# Side-chain substitutions in a nanobody against segregation/condensation protein A

The target is a bacterial protein, segregation/condensation protein A, and the sequence used here may cover just one domain. The nanobody's site is largely helical and mixes acidic side chains with patches of nonpolar surface.

Target sequence: MPAIDEPSLPEEFSDLQPYLEWALEPERARTEMRVASSMVEIRDFYDTVQPRLEAMIRYLEDFRDDPMPAPAHRLYLISLSLVEVANLVELYKRREVFEGCDPLRYASDQ

Starting nanobody: EVQLVESGGGVVQPGGSLRLSCAASGFTFSSYVMYWYRQAAGIERELIAAIAPNGSTEYVDSVKGRFTISRDNSENTMYLQMNSLRAEDTGLYYCARTRTFYDYSSGSTKHYFSWGQGTLVTVSS

Structure prediction before any mutation:
Amino acid sequence: MPAIDEPSLPEEFSDLQPYLEWALEPERARTEMRVASSMVEIRDFYDTVQPRLEAMIRYLEDFRDDPMPAPAHRLYLISLSLVEVANLVELYKRREVFEGCDPLRYASDQ
Amino acid sequence: EVQLVESGGGVVQPGGSLRLSCAASGFTFSSYVMYWYRQAAGIERELIAAIAPNGSTEYVDSVKGRFTISRDNSENTMYLQMNSLRAEDTGLYYCARTRTFYDYSSGSTKHYFSWGQGTLVTVSS
Repeated sequence: MPAIDEPSLPEEFSDLQPYLEWALEPERARTEMRVASSMVEIRDFYDTVQPRLEAMIRYLEDFRDDPMPAPAHRLYLISLSLVEVANLVELYKRREVFEGCDPLRYASDQ
Repeated sequence: EVQLVESGGGVVQPGGSLRLSCAASGFTFSSYVMYWYRQAAGIERELIAAIAPNGSTEYVDSVKGRFTISRDNSENTMYLQMNSLRAEDTGLYYCARTRTFYDYSSGSTKHYFSWGQGTLVTVSS
């Protein structure tokens, strides 16, 4: 999906480019994206991005006193989407251990 | 252009096995969650299995323990190993890639599917 003419992330985080669809400005859009995505998609997003979170936070702190460039802003928005899904993923991991919940039921209430 | 080509279907007896393949091109295969669907005559396609880029897998209850989804990212290929086949597994099997994104103009999330043409599995005595 990303191309030379497309939005990008900082080079240090180019491995997260596949997740640019989660870099959503309004909070309502991040919630809507969570509700509409499958648990497999959500777990993939979380499991890929969560290990990078400390590096993302450290990187973004470099912009506290400066205007945030667009790529850095998109990285920040991804971190907000990570927060949006975190409780759902952790709840699902607990259920999977105990009950073997079906993550393909994202079209139902979650 | 996104292309998905299923293969490996055939006629098998109940209790038999088949291995389906899905060859992908035209996109970064290793970055997408991939899916298998099936369609029996007269009913809608049903989702049966999914595999994430990191190899995590999920199944509907009716195939758990009998079907195994896998992927080879270096070959851009996804597989479905089907064991202990039953007559109810008869149908056209599709691999799929979905793209889920928020559409600012409509204010809603969209799902776009790319499909193969399917491979037929017939389970009969």

Every structure and binding effect described here is a computational prediction, not a measurement. Residues are numbered sequentially along each chain, without an antibody numbering scheme. Each variant in this ranked series is compared with the parent, meaning the best design so far.

## Thr100 to Tyr

Does Thr100 to Tyr leave the nanobody's affinity intact?

Prediction: No, affinity drops. In the parent, this CDR3 threonine rests against target Met33 and hydrogen bonds to target Glu41. The variant has no reliable bound pose, so crowding by the larger ring is only a possible explanation. The parent stays.

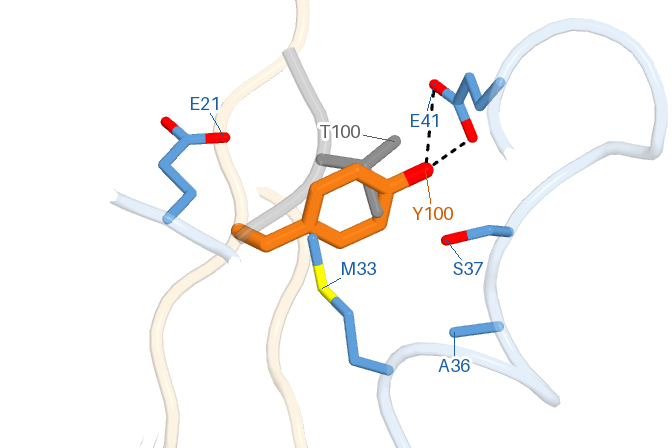
Thr100 to Tyr, with the old side chain in gray, the new one in orange and target residues, including Met33 and Glu41, in blue. Only one of the repeated predictions is pictured each time, with dashes for its possible hydrogen bonds; the text goes by what most predictions agree on, which may be fewer bonds.

## Val33 to Tyr and Tyr35 to Arg

Is Val33 to Tyr with Tyr35 to Arg a gain or a loss for binding?

Prediction: Seemingly a loss. In the parent's CDR1, Val33 lies against target Val40 and Glu41, while Tyr35 hydrogen bonds to target Ser38. The variant cannot be placed with confidence, and either substitution could be responsible. Neither is kept.

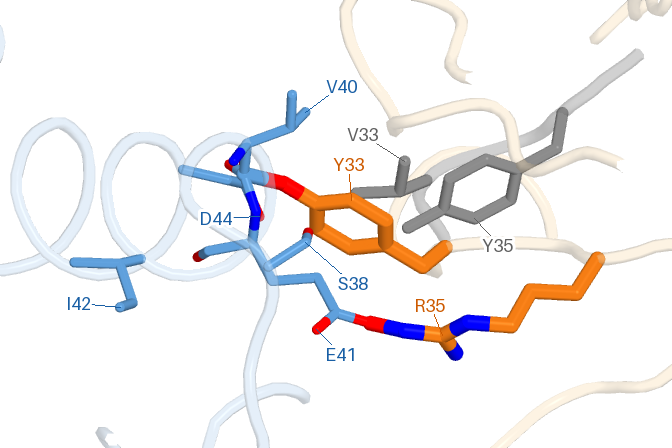
Val33 to Tyr and Tyr35 to Arg, near target Ser38, Val40 and Glu41.

## His111 to Arg

Would His111 to Arg compromise the nanobody's hold on the target?

Prediction: Unlikely; the hold probably tightens. In CDR3, histidine touches target Ala36 and hydrogen bonds to its backbone. Arginine keeps that bond, forms a salt bridge with target Glu41 and leans on target Gln110. Its reach and positive charge plausibly suit this acidic spot.

Target Glu41 also trades its hydrogen bond with binder Thr100 for one with Tyr35, and binder Phe101 and Tyr102 lose packing against target Glu21 and Glu32, respectively. Arg111 is carried forward.

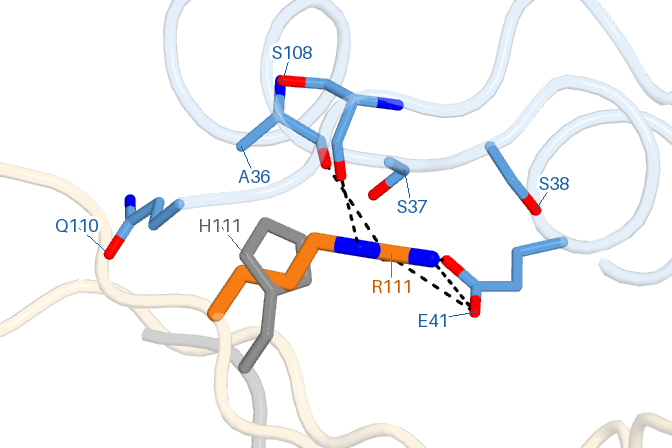
His111 to Arg, near target Ala36, Glu41 and Gln110.

## Thr109 to Tyr

Does Thr109 to Tyr leave affinity intact?

Prediction: No, affinity drops sharply. Thr109 in CDR3 nestles against target Glu32 and Ala36, with a backbone hydrogen bond to the glutamate. An aromatic ring may be too large for such a close approach, though there is no dependable pose to confirm this. Threonine stays.

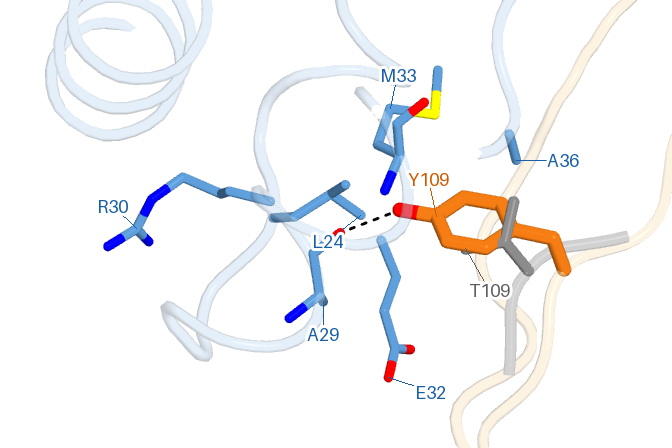
Thr109 to Tyr, near target Glu32, Met33 and Ala36.

## Ser31 to Tyr

Is the Ser31 to Tyr variant a gain or a loss for binding?

Prediction: Seemingly a gain. This CDR1 serine reaches only target Pro18, whereas tyrosine also covers Gln17, so its broader surface probably helps. Elsewhere, binder Asn54 gains a hydrogen bond to target Asp44. Tyr31 joins Arg111 in the parent.

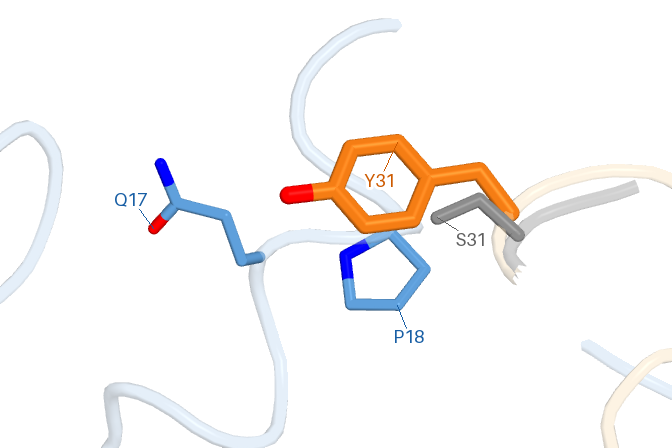
Ser31 to Tyr, near target Gln17 and Pro18.

## Val33 to Thr

Would Val33 to Thr compromise the hold on the target?

Prediction: Unlikely; the hold probably tightens. Valine contacts target Val40 and Glu41, and threonine retains only Glu41. However, binder Tyr35 now meets target Val40, and binder Asn54 settles against target Asp44. Threonine has valine's branched shape with a hydroxyl replacing a methyl, which may make it a better neighbor for a charged glutamate. Thr33 is carried forward.

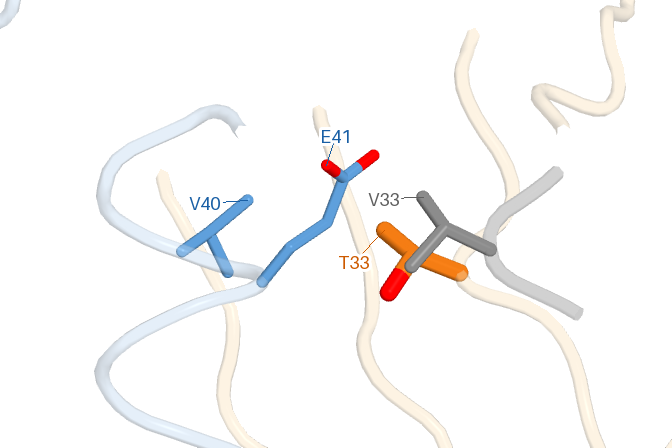
Val33 to Thr, near target Val40 and Glu41.

## Tyr31 to Ser

Does returning Tyr31 to Ser leave affinity intact?

Prediction: No, affinity falls steeply. Serine still touches target Pro18 but gives up Gln17, and binder Thr100 and Thr109 both lose their packing against target Ala36. The ring may therefore help seat the nanobody beyond its own patch. The parent keeps Tyr31.

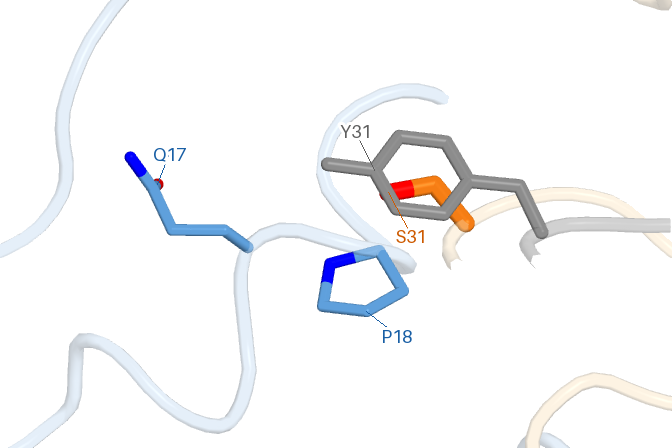
Tyr31 to Ser, near target Gln17 and Pro18.

## Gly107 to His

Is Gly107 to His a gain or a loss for binding?

Prediction: Seemingly neither; a wash. This CDR3 glycine only grazes target Arg28 and Glu32, and histidine merely brushes Glu32. The added side chain apparently finds little to do at the edge of the interface. The parent is unchanged.

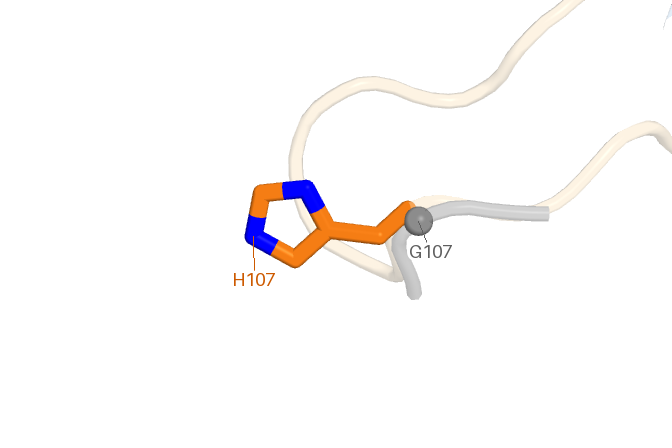
Gly107 to His, with no target residue close enough to be drawn.

## Tyr102 to Ser

Would Tyr102 to Ser compromise the nanobody's hold?

Prediction: Yes, likely by a large margin. This CDR3 tyrosine lies across target Leu24 and Ala29 and hydrogen bonds to target Arg28. Serine scarcely reaches Leu24, and the pose shifts.

Binder Arg99 loses its salt bridge to target Glu21, while binder Tyr35 and Thr100 come away from target Val40 and Ala36. This suggests that the ring acts as an anchor, and it stays.

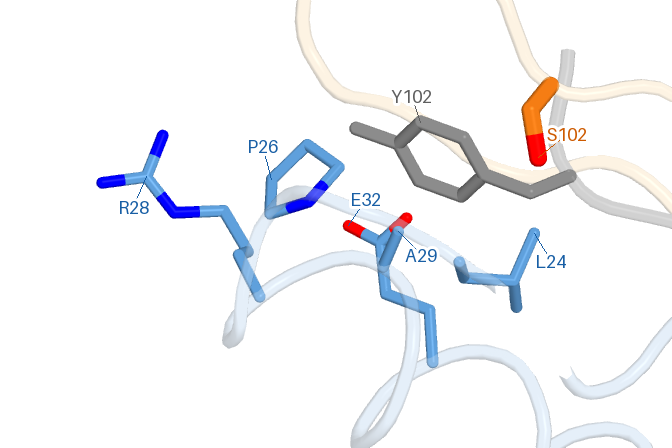
Tyr102 to Ser, near target Leu24, Arg28 and Ala29.

## Glu58 to Asp

Does Glu58 to Asp leave affinity intact?

Prediction: Yes, affinity is about the same. Glu58 in CDR2 forms a salt bridge with target Arg43, while the shorter aspartate only skims Arg43 and Val40. Binder Tyr35 also loses target Val40, but the backbone of binder Thr57 picks up a hydrogen bond to target Arg43, perhaps compensating. The parent retains Glu58.

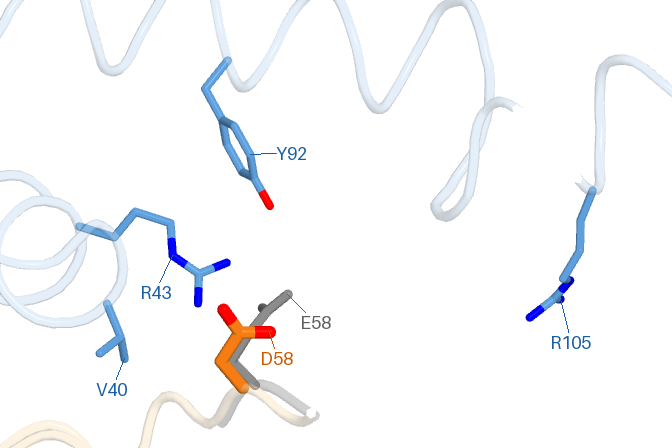
Glu58 to Asp, near target Val40 and Arg43.

## Thr33 to Ser and Gly107 to Pro

Is Thr33 to Ser with Gly107 to Pro a gain or a loss for binding?

Prediction: Seemingly a loss. Serine keeps little of threonine's contact with target Glu41, and proline makes no lasting contact where glycine is already marginal. Binder Arg111 does gain packing against target Tyr106. The cost could come from the missing methyl, a stiffer CDR3 or both. Neither substitution is kept.

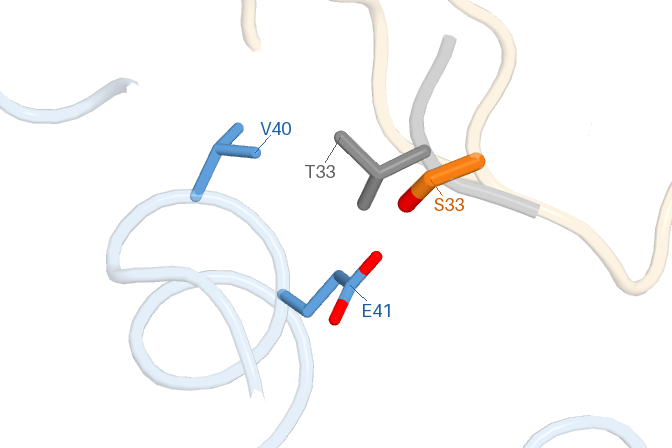
Thr33 to Ser, near target Val40 and Glu41.

## Phe101 to Ile

Would Phe101 to Ile compromise the hold on the target?

Prediction: Yes, it likely would. Phenylalanine makes only glancing contact with target Glu21 and Met33, and isoleucine has no persistent partner. So small a contact change does not explain the result, although the ring might support the shape of CDR3. Phe101 stays.

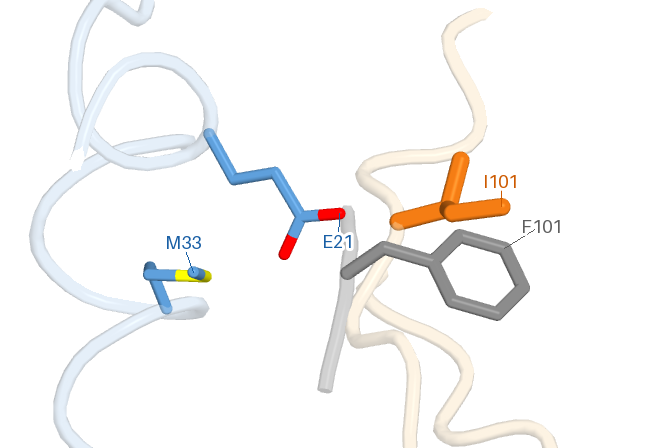
Phe101 to Ile, near target Glu21 and Met33.

## Glu58 to Trp and Arg111 to Lys

Does Glu58 to Trp with Arg111 to Lys leave affinity intact?

Prediction: No, affinity drops. Tryptophan exchanges the salt bridge to target Arg43 for a hydrogen bond to target Asp102 and packing along Asp102, Pro103 and Leu104. Lysine keeps the bond to the backbone of target Ala36 but, despite its charge, misses the salt bridge to Glu41.

Binder Tyr35 also loses target Val40, and binder Tyr102 its bond to target Arg28. The lost interactions may outweigh the new ones, but the substitutions cannot be judged separately. The parent stands.

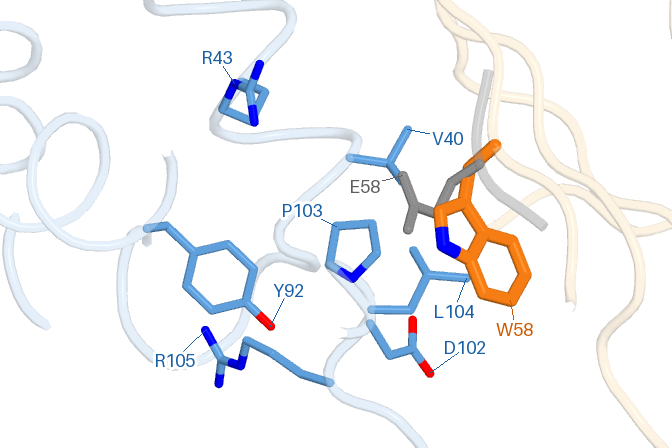
Glu58 to Trp, near target Arg43, Asp102, Pro103 and Leu104.

## Thr100 to Asn and Tyr102 to Glu

Is Thr100 to Asn with Tyr102 to Glu a gain or a loss for binding?

Prediction: Seemingly a large loss. Asparagine keeps target Met33 and adds a hydrogen bond to Ser37, but neither it nor binder Thr109 retains packing against target Ala36. Glutamate still meets target Leu24 and Ala29, without tyrosine's bond to Arg28. A charge on that nonpolar patch is a plausible cost, though either substitution may contribute. Neither is kept.

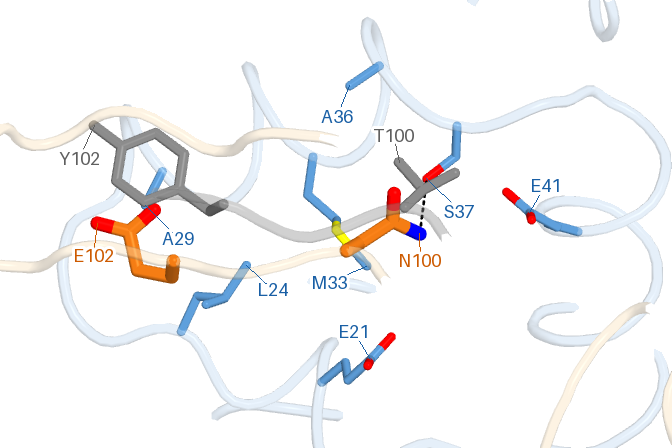
Thr100 to Asn and Tyr102 to Glu, near target Leu24, Ala29, Met33 and Ser37.

## Asn54 to Arg

Would Asn54 to Arg compromise the nanobody's hold?

Prediction: Yes, probably. Asn54 in CDR2 fits against target Asp44, hydrogen bonding through both backbone and side chain. Arginine instead touches and hydrogen bonds to target Thr48, while binder Thr109 loses contact with target Ala36. A compact polar fit seems to matter more here than opposite charge. Asn54 stays.

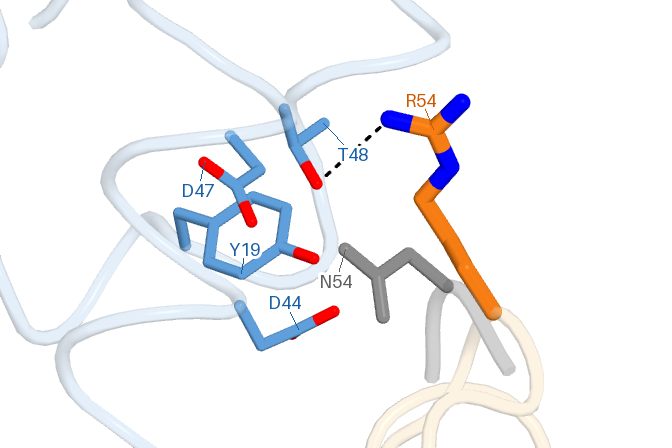
Asn54 to Arg, near target Asp44 and Thr48.

## Thr98 to Ala and Thr109 to Val

Does Thr98 to Ala with Thr109 to Val leave affinity intact?

Prediction: Affinity actually increases. In CDR3, alanine gives up threonine's hydrogen bond to target Glu41. Valine preserves the backbone bond and packing with target Glu32, and contacts Met33 in place of Ala36. Binder Tyr102 and Arg111 lose their hydrogen bonds to target Arg28 and Ala36, respectively.

Nonpolar contact with methionine may outweigh these losses, since polar groups can also bond to water. Neither substitution is tested alone, and both enter the parent.

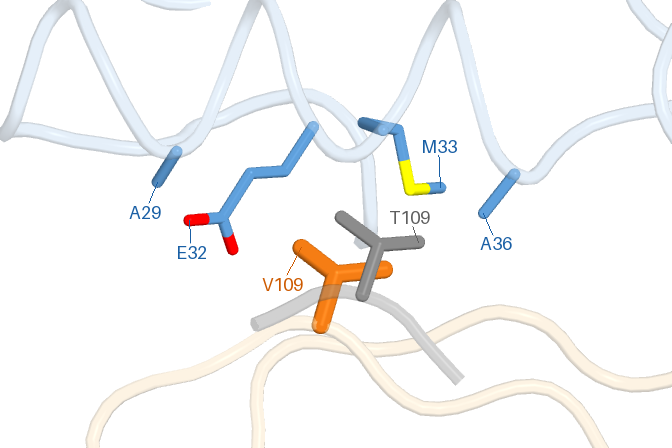
Thr109 to Val, near target Glu32, Met33 and Ala36.

## Tyr31 to Ser alongside Ala98 and Val109

In this new parent, is Tyr31 to Ser a gain or a loss for binding?

Prediction: Seemingly a loss. Serine again keeps target Pro18 and forfeits Gln17. The penalty is smaller than before, perhaps because no contacts elsewhere go with it. Tyr31 stays.

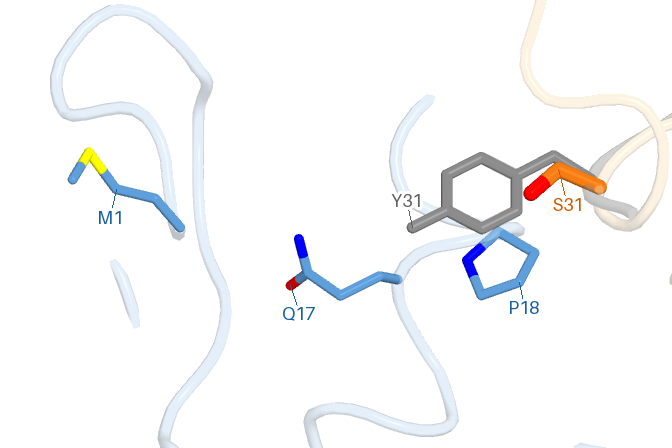
Tyr31 to Ser, near target Met1, Gln17 and Pro18.

## Glu58 to Tyr and Arg111 to Leu

Would Glu58 to Tyr with Arg111 to Leu compromise the hold?

Prediction: Yes, likely severely. In this parent, Glu58 lies against target Val40, Pro103 and Leu104, and Arg111 pairs with target Glu41. Leucine cannot form that salt bridge, but with paired substitutions and no trustworthy pose, the cause remains uncertain. The parent is retained.

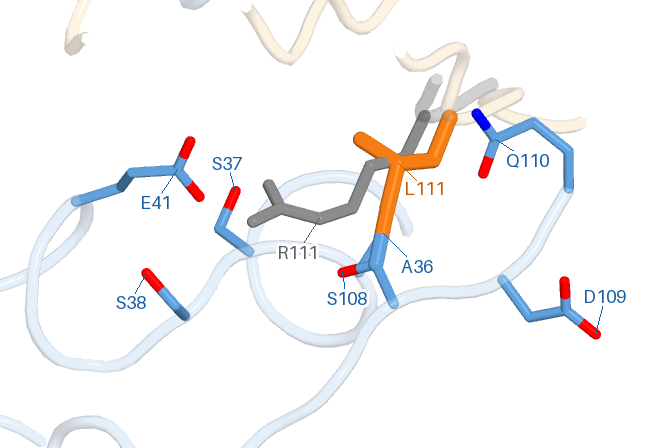
Arg111 to Leu, near target Ala36, Ser38 and Glu41.

## Arg111 to Gln

Does Arg111 to Gln leave affinity intact?

Prediction: No, affinity drops sharply. Glutamine is polar but shorter and uncharged. It loses the salt bridge to target Glu41 and only brushes Ala36. With no accompanying substitution, this points to the charge pair as arginine's main contribution. Arg111 stays.

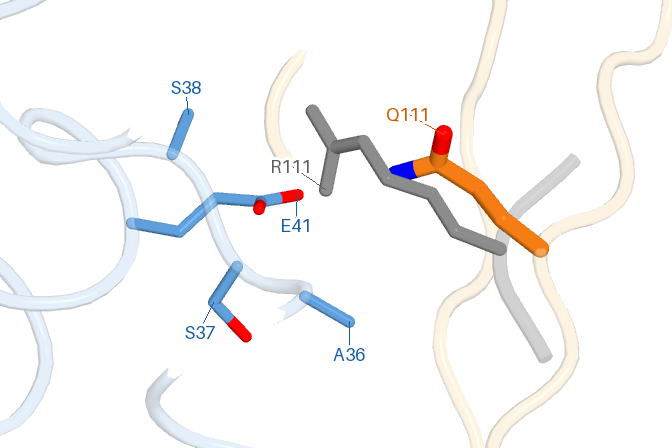
Arg111 to Gln, near target Ala36 and Glu41.

## The best design and what the target favors

The top-ranked design carries Ser31 to Tyr, Val33 to Thr, Thr98 to Ala, Thr109 to Val and His111 to Arg. Its predicted binding is far better than that of the starting nanobody, and its interface is modelled with confidence.

Final nanobody: EVQLVESGGGVVQPGGSLRLSCAASGFTFSYYTMYWYRQAAGIERELIAAIAPNGSTEYVDSVKGRFTISRDNSENTMYLQMNSLRAEDTGLYYCARARTFYDYSSGSVKRYFSWGQGTLVTVSS

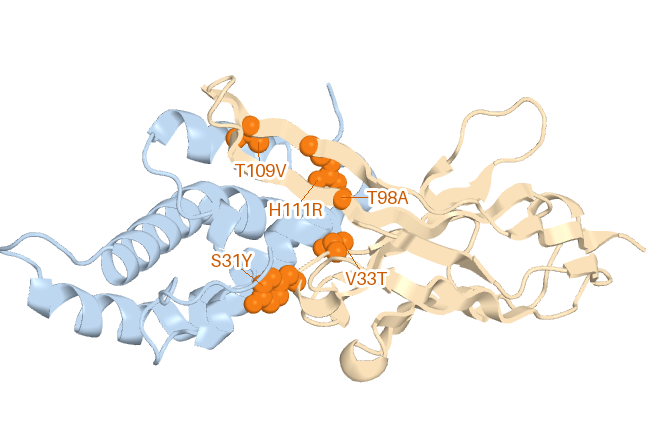
The whole final complex, with the target in pale blue, the binder in pale orange and side chains that differ from the start as orange spheres.

Around the target's acidic residues, the predictions favor well-placed polar partners. Target Glu41 takes the long, positive binder Arg111, supported by a small, branched Thr33 and a hydrogen bond from Tyr35. Target Asp44 suits the compact binder Asn54, and target Glu21 pairs with binder Arg99.

For packing, they favor aromatic rings at binder position 31, over target Gln17 and Pro18, and at binder position 102, over target Leu24 and Ala29. Small, branched side chains suit binder positions 100 and 109 beside target Met33, with Val109 supported only in company with Ala98. Binder Phe101 is preferred to isoleucine for unclear reasons, while histidine at 107 and aspartate at 58 make little difference.

The predictions argue against tyrosine at binder positions 100 and 109, trimming the rings at 31 and 102 to serine, and giving up arginine at 111. They also caution against adding positive charge just because the site is acidic: arginine is favored at 111, where it reaches a carboxylate, and disfavored at 54, where it replaces a close polar fit.